# Editing a nanobody against a Mov34/MPN/PAD-1 family protein

The target is a Mov34/MPN/PAD-1 family protein from Candidatus Methanomassiliicoccus intestinalis.

Target sequence: MSRKAIWAIDVGLITAFNESAKASTPNEFAAAMREEDGVLTELVFLPGSVGSFTSATVPLHMLPIDFSIAGTVHSHPGYSNQPSNEDLHLFGSFGKVHIITCMPYNLSSWRAYNKDGKEIKLEIVDL

Starting nanobody, numbered sequentially rather than by an antibody scheme: DVQLVESGGGLVQPGGSLRLSCAASESILSIRSRAWYRQGPGEQRELVAVITRFGSAYYADSVKGRFTISRDNAKNMVYLLMSNLRPEDTAVYYCNRLINGPWGQGTQVTVSS

In silico complex, binder last:
Amino acid sequence: MSRKAIWAIDVGLITAFNESAKASTPNEFAAAMREEDGVLTELVFLPGSVGSFTSATVPLHMLPIDFSIAGTVHSHPGYSNQPSNEDLHLFGSFGKVHIITCMPYNLSSWRAYNKDGKEIKLEIVDL
Amino acid sequence: DVQLVESGGGLVQPGGSLRLSCAASESILSIRSRAWYRQGPGEQRELVAVITRFGSAYYADSVKGRFTISRDNAKNMVYLLMSNLRPEDTAVYYCNRLINGPWGQGTQVTVSS
């Protein structure tokens, strides 16, 4: 079965996770993300994820059986979108792509990482 | 409602070239990223190429280096230039917005000797 690499992210998704992050501060926001055709498209909220999770506590056992789930996004309450050791553990445990957003929660303040914690570049598309 | 009309398909020999066109029937100013998809005999529809509103292009690995997507915003046209065609490129080609658009009739491309 062909597995498409994640190559792009919808600008609407970036806006959505940044608004969720702003609404969750000072708590971290976390969610899963769906993809279609290699494009990250929408948030999938996990039970208890909004306003209450750190990346170290994402309840992976609560993930739906949904093959379109491509990875996770979470927020940092400060100005760094660099992964912590806990983030790197999560990245290695689940998903193909992981996003960290940070203050000021805009189109420039997020980074994407692969399972190994290496930064990857995504094209921004308008859906 | 906006209808996207594909044209330019036909029968071509291996190694040949075709240019597909996609025209909007009415206002499409809300369509930002545009895409070509294809569906071969007995296959699922697959993404072939994307052009963003900023002019960046993305291609499926199977066509990279052989196909070129372009757009003419003044005419609301999107093109797919297909070069060095192979029998496995035989398919109905569809123009659409990237993800979640309505499907038109498509245009048949047949690559055969």
């Amino acid at each position: 079965m062909s597995r498409k690499a994640i190559w792009a992210i919808d600008v609407g998704l970036i806006t959505a996770f940044n608004e969720s992050a702003k609404a969750s501060t000072p708590n971290e926001f976390a969610a899963a993300m769906r993809e279609e055709d290699g494009v990250l498209t929408e948030l999938v909220f996990l039970p208890g994820s909004v306003g209450s999770f750190t990346s170290a506590t994402v309840p992976l056992h609560m993930l739906p059986i949904d093959f379109s789930i491509a990875g996770t996004v979470h927020s940092h309450p400060g100005y760094s979108n660099q992964p912590s050791n806990e983030d790197l553990h999560l990245f290695g445990s689940f998903g193909k792509v992981h996003i960290i957003t940070c203050m000021p929660y805009n189109l420039s303040s997020w980074r994407a990482y692969n399972k190994d914690g290496k930064e990857i570049k995504l094209e921004i598309v308008d859906l | 409602d906006v209808q996207l009309v594909e044209s330019g398909g036909g029968l071509v020999q291996p190694g040949g070239s075709l240019r597909l066109s996609c025209a909007a029937s009415e206002s499409i100013l809300s369509i930002r990223s545009r895409a070509w998809y294809r569906q071969g005999p007995g296959e699922q529809r697959e993404l072939v190429a994307v052009i963003t509103r900023f002019g960046s292009a993305y291609y499926a690995d199977s066509v990279k280096g052989r196909f070129t997507i372009s757009r003419d915003n003044a005419k609301n046209m999107v093109y797919l230039l297909m070069s060095n065609l192979r029998p496995e490129d035989t398919a109905v080609y569809y123009c659409n917005r990237l993800i979640n658009g309505p499907w038109g009739q498509g245009t048949q491309v047949t690559v055969s000797s």

Every structure and every effect on binding here is a computational prediction, not a measurement.

## The CDR1 and CDR3 loops

The starting nanobody is our first baseline. Its R32, in CDR1, grazes the target's D126, while I99, in CDR3, rests against the target's E36, V39 and L127. Is R32N/I99N a gain or a loss for binding?

Result: A large predicted loss. The variant has no reliable bound pose. Replacing a greasy isoleucine with polar asparagine may be costly, but the two edits cannot be judged separately.

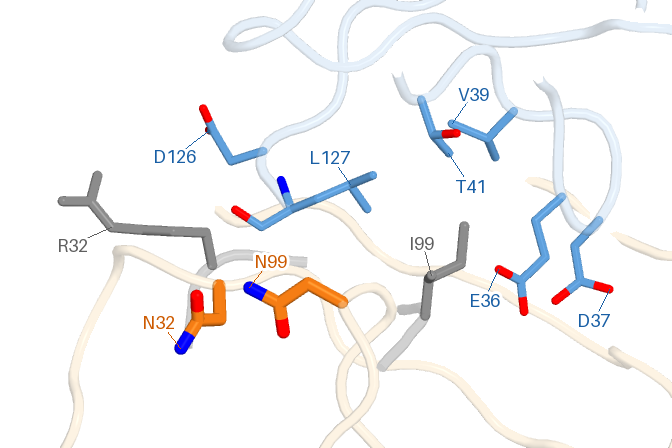
R32N/I99N overlaid on the baseline's pose, with old side chains in grey, new ones in orange and target residues, including E36, V39, D126 and L127, in blue. Here and below, any dashes link polar atoms that lie close in one sampled model; the text follows the consensus of the predictions, so the two can differ.

The binder's N100 only brushes the target's E36. How does N100G affect the bound state?

Result: The bound state is predicted to be stabilised, and N100G joins the baseline. Glycine makes no lasting contact itself, but the binder's L98 now reaches the target's W7. A more flexible backbone may let CDR3 settle differently.

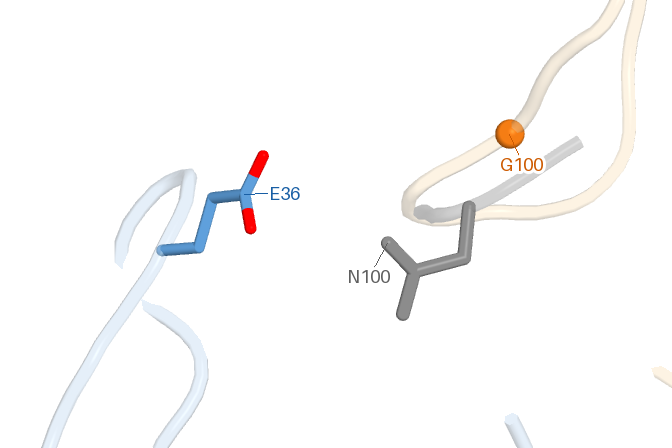
N100G beside the target's E36.

## The CDR2 and CDR3 loops

In CDR2, Y58 lies against the target's W7. Does Y58K leave the target bound more firmly than the baseline does?

Result: No, far less firmly, by prediction. No convincing pose emerges. A flexible, charged lysine is probably a poor substitute for a flat ring against tryptophan.

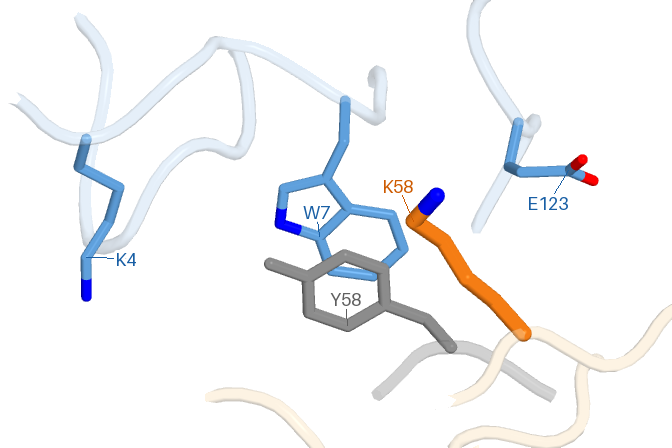
Y58K with the target's K4, W7 and E123.

The binder's R53, in CDR2, forms a salt bridge with the target's D126, and its I99 sits against the target's E36, V39 and L127. Is R53K/I99P beneficial for engaging the target?

Result: No, it is predicted to be highly detrimental, and the binder cannot be placed with confidence. Lysine keeps the positive charge, whereas proline constrains the backbone and offers less hydrophobic surface. That makes I99P the likelier culprit, though neither edit is tested alone.

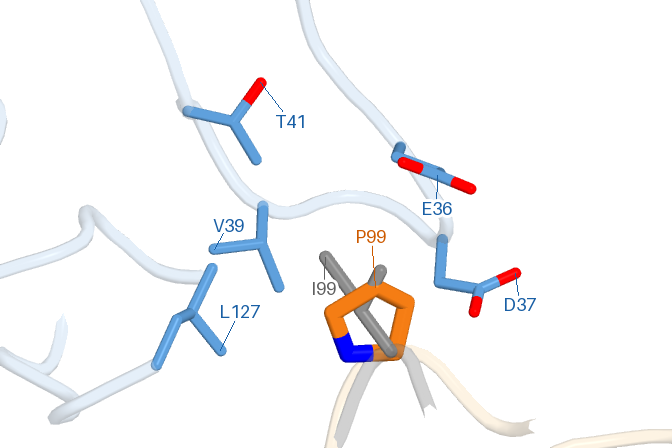
I99P with the target's E36, V39 and L127.

S56, in CDR2, hardly reaches the target's E123, and the binder's G100 has no regular partner. Would you call S56R/G100R a gain or a loss?

Result: A predicted gain, and both edits are carried forward. R56 lies along the target's E123 and forms a salt bridge with it. R100 leans on the target's L127, whose backbone gains a hydrogen bond from the binder's R97. Long, positive side chains plausibly suit this acidic surface, but the credit belongs to the pair.

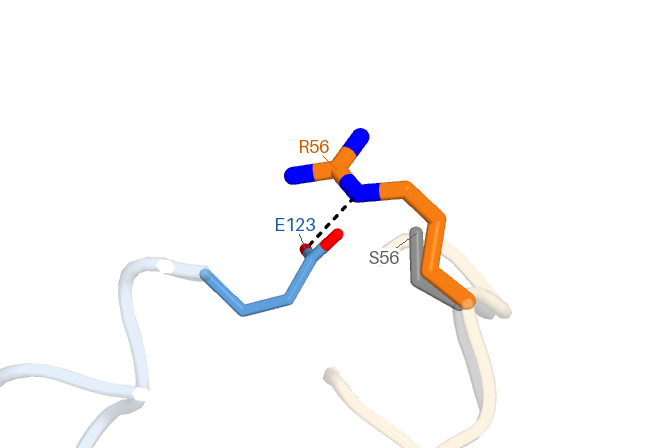
S56R beside the target's E123.

The binder's Y58 still rests on the target's W7. What does Y58W do to the bound state?

Result: The modelled complex is stabilised, so Y58W enters the baseline. The partner remains W7, which suggests that tryptophan's broader ring system makes more of an existing contact.

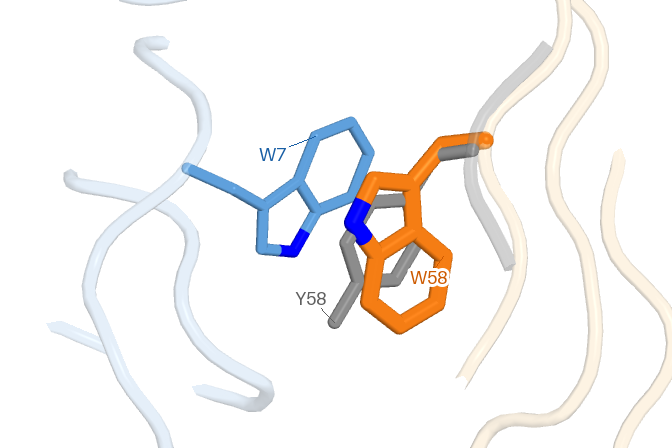
Y58W beside the target's W7.

In CDR3, R100 touches the target's L127. Is the target held more firmly with R100E?

Result: No, the predicted hold is much weaker. E100 finds no stable contact, and the binder's R97 loses its hydrogen bond to the L127 backbone. A negative charge is probably unwelcome near the target's E36 and acidic chain end.

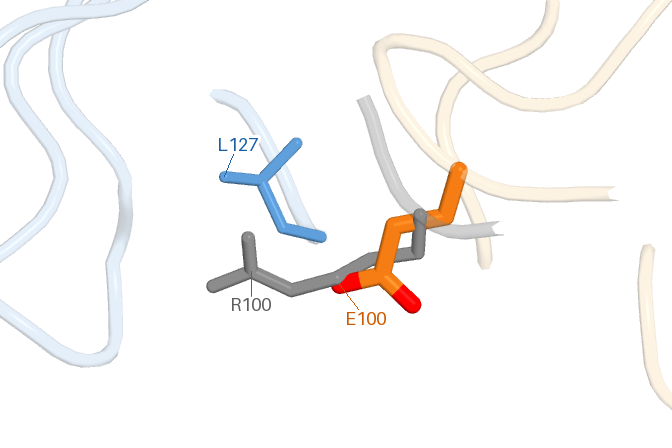
R100E beside the target's L127.

## CDR1 and the target's D126

The binder's S33 hydrogen-bonds to the backbone of the target's D126, partly through its own backbone. Can S33R be regarded as beneficial?

Result: No, it is computed to be severely detrimental, with no dependable pose. Where two backbones approach this closely, there may be no room for arginine.

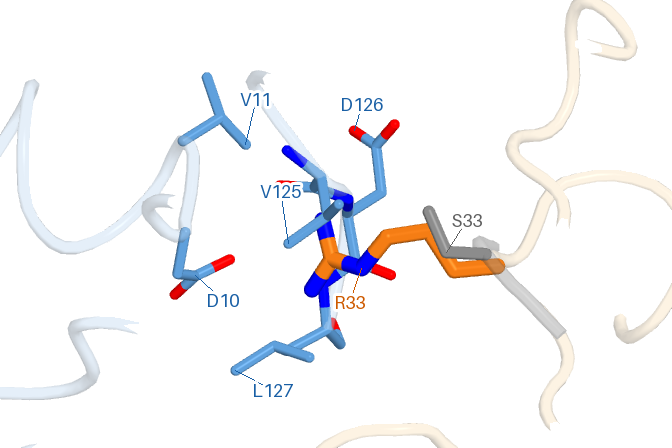
S33R overlaid on the baseline's pose, with the target's D10, V11, V125, D126 and L127.

Nearby, the binder's I31 makes only glancing contact with the target's D126. Does binding gain or lose from I31D?

Result: Seemingly neither; the prediction is a wash, and the baseline keeps I31. D31 is just as marginal a contact. The binder's R32 now settles against D126, without evident benefit.

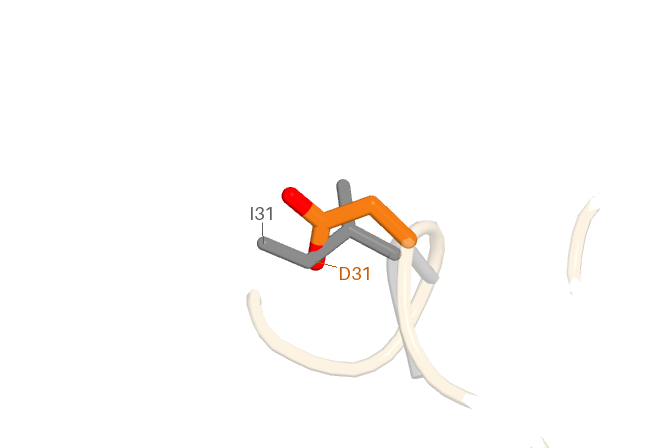
A close-up of I31D, with no target residue near enough to draw.

## Around the target's V39 and C-terminal stretch

The binder's I99 nestles among the target's E36, V39 and L127. How would you characterise the impact of I99Y on the bound state?

Result: It is strongly destabilised in the prediction, and no trustworthy pose is found. This single edit shows that position 99 is sensitive in its own right. Tyrosine's long, rigid ring probably fits badly where a compact, branched side chain sits.

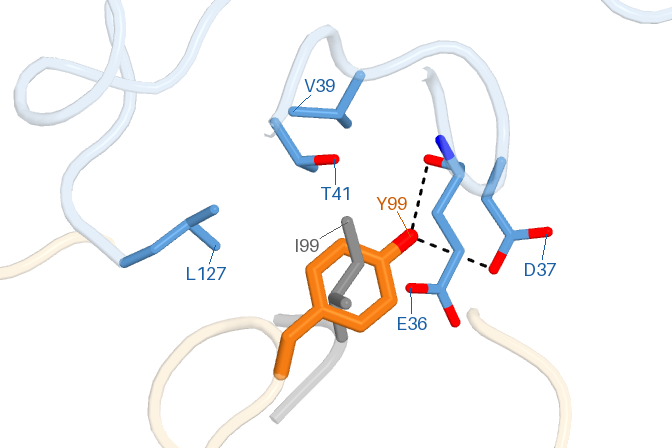
I99Y with the target's E36, V39 and L127.

The binder's R56 pairs with the target's E123, though it also lies near the like-charged K121 on the target. Its I99 covers the target's E36, V39 and L127. Does R56A/I99N give a firmer grip than the baseline?

Result: No, the computed grip is far looser. A56 loses the salt bridge, and N99 trades its packing for a hydrogen bond to E36. The binder's R100 gains a salt bridge to E36, but its Y37 and R97 lose their hydrogen bonds to the target's D37 and L127, respectively. The new polar contacts apparently cannot repay the combined losses.

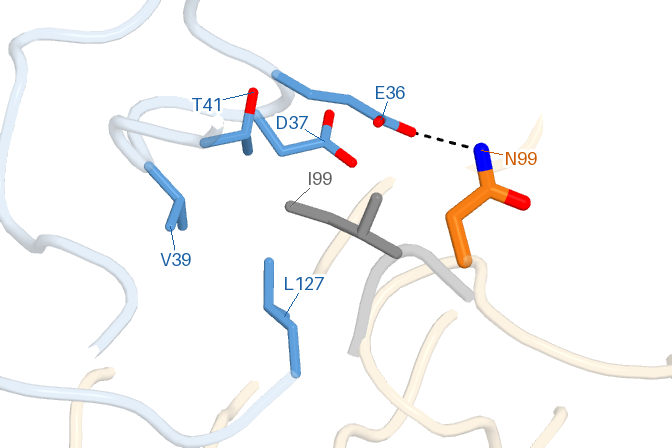
I99N with the target's E36, D37, V39 and L127.

In CDR1, S33 is hydrogen-bonded to the main chain of the target's D126. Does S33L help the binder engage?

Result: No, it is predicted to do substantial harm, leaving the pose uncertain. Leucine is uncharged yet fares like arginine, which points to bulk or the loss of serine's hydroxyl as the problem.

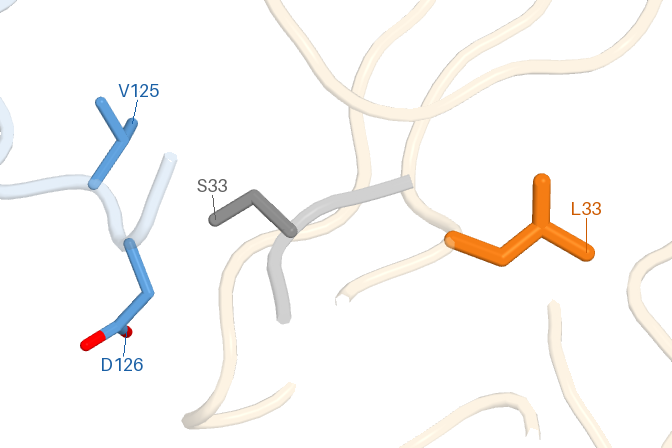
S33L overlaid on the baseline's pose, with the target's V125 and D126.

L98, in CDR3, presses against the target's V125 and L127. Is L98N a gain or a loss?

Result: A heavy predicted loss, with no well-defined pose. Asparagine is roughly leucine's size but polar, so these two nonpolar target residues seem to need a hydrophobic partner.

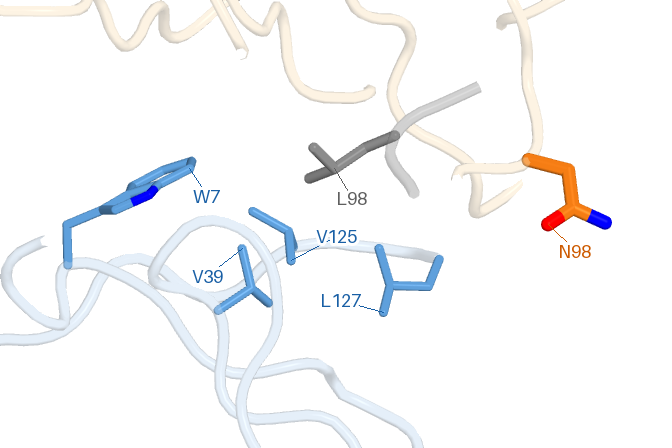
L98N overlaid on the baseline's pose, with the target's W7, V39, V125 and L127.

The binder's S33 meets the target's D126 backbone to backbone. What is the effect of S33K on the bound state?

Result: The modelled complex is greatly destabilised, and the binder has no clear placement. Lysine is flexible and can donate hydrogen bonds, but like arginine and leucine it is probably too large.

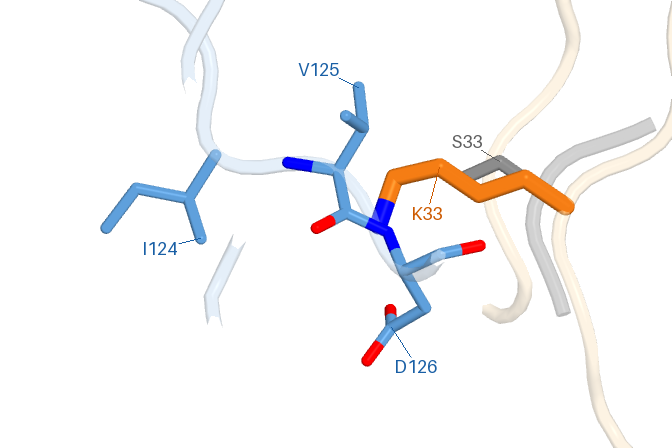
S33K overlaid on the baseline's pose, with the target's I124, V125 and D126.

## Beside the target's W7 and D126

The binder's W58 lies against the target's W7. Does W58F leave the target more firmly bound?

Result: No, less firmly, according to the prediction. F58 still meets W7 and also touches the target's E123, so the contacts alone do not explain the drop. The smaller ring may cover W7 less well, consistent with tryptophan's advantage over tyrosine.

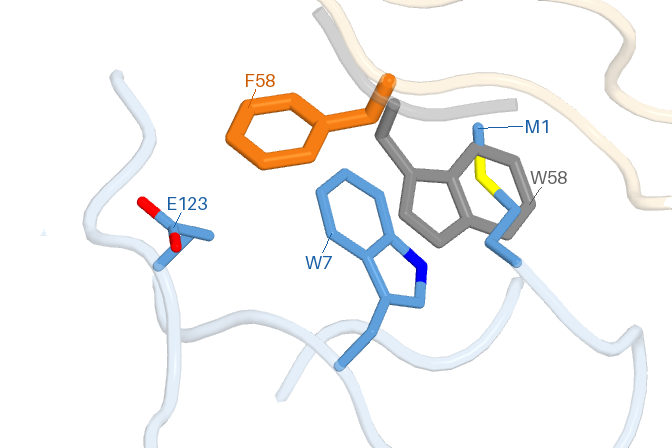
W58F with the target's M1, W7 and E123.

In CDR1, I31 just skims the target's D126. Is I31H beneficial for engagement?

Result: No, it is predicted to be inconsequential, and the baseline stands. Histidine also scarcely reaches D126. With three quite different side chains faring alike, position 31 appears peripheral.

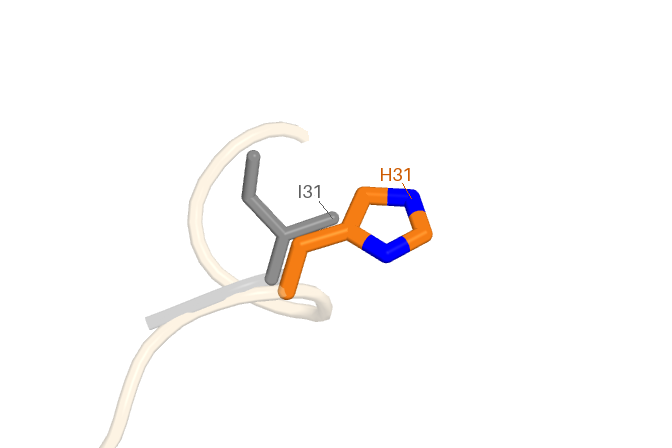
A close-up of I31H, with no target residue near enough to draw.

## The whole interface

The best design overall carries S56R/Y58W/N100R relative to the start, with position 100 reaching arginine by way of glycine. It is predicted to bind far better than the starting nanobody, although confidence in its modelled interface is only moderate.

Final sequence: DVQLVESGGGLVQPGGSLRLSCAASESILSIRSRAWYRQGPGEQRELVAVITRFGRAWYADSVKGRFTISRDNAKNMVYLLMSNLRPEDTAVYYCNRLIRGPWGQGTQVTVSS

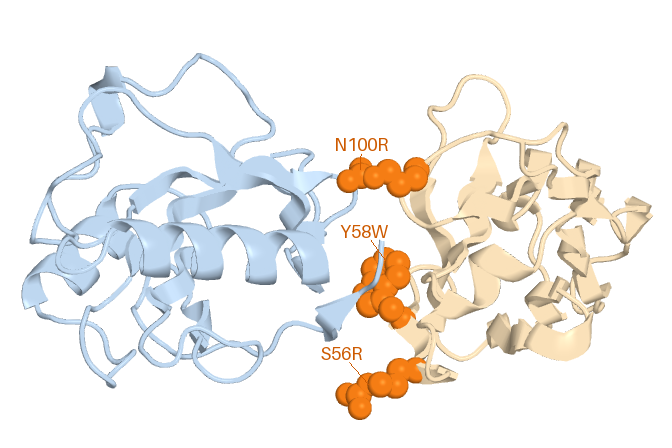
The final complex, with the target in pale blue, the binder in pale orange and the side chains that differ from the start as orange spheres.

## What this target wants from a binder

The predictions favour aliphatic side chains in CDR3, with L98 against the target's V125 and L127, and I99 against its E36, V39 and L127. They also favour a large aromatic at binder position 58, which joins the binder's V50 on the target's W7. Tryptophan does best among the residues tried there. At binder position 33, they favour keeping the small serine that hydrogen-bonds to the target's D126 backbone.

Around these anchors, arginines at binder positions 56 and 100 are favoured as a pair, facing the target's E123 and L127. The modelled interface also includes hydrogen bonds from framework Y37 to the target's D37, and from the binder's R97 to the target's L127 backbone.

On the binder, the predictions argue against bulk at 33, lysine or a smaller ring at 58, polar asparagine at 98 and negative charge at 100. Every variant that replaces I99 fares far worse, though only tyrosine is tested alone. Position 31 tolerates both edits tried and gains from neither.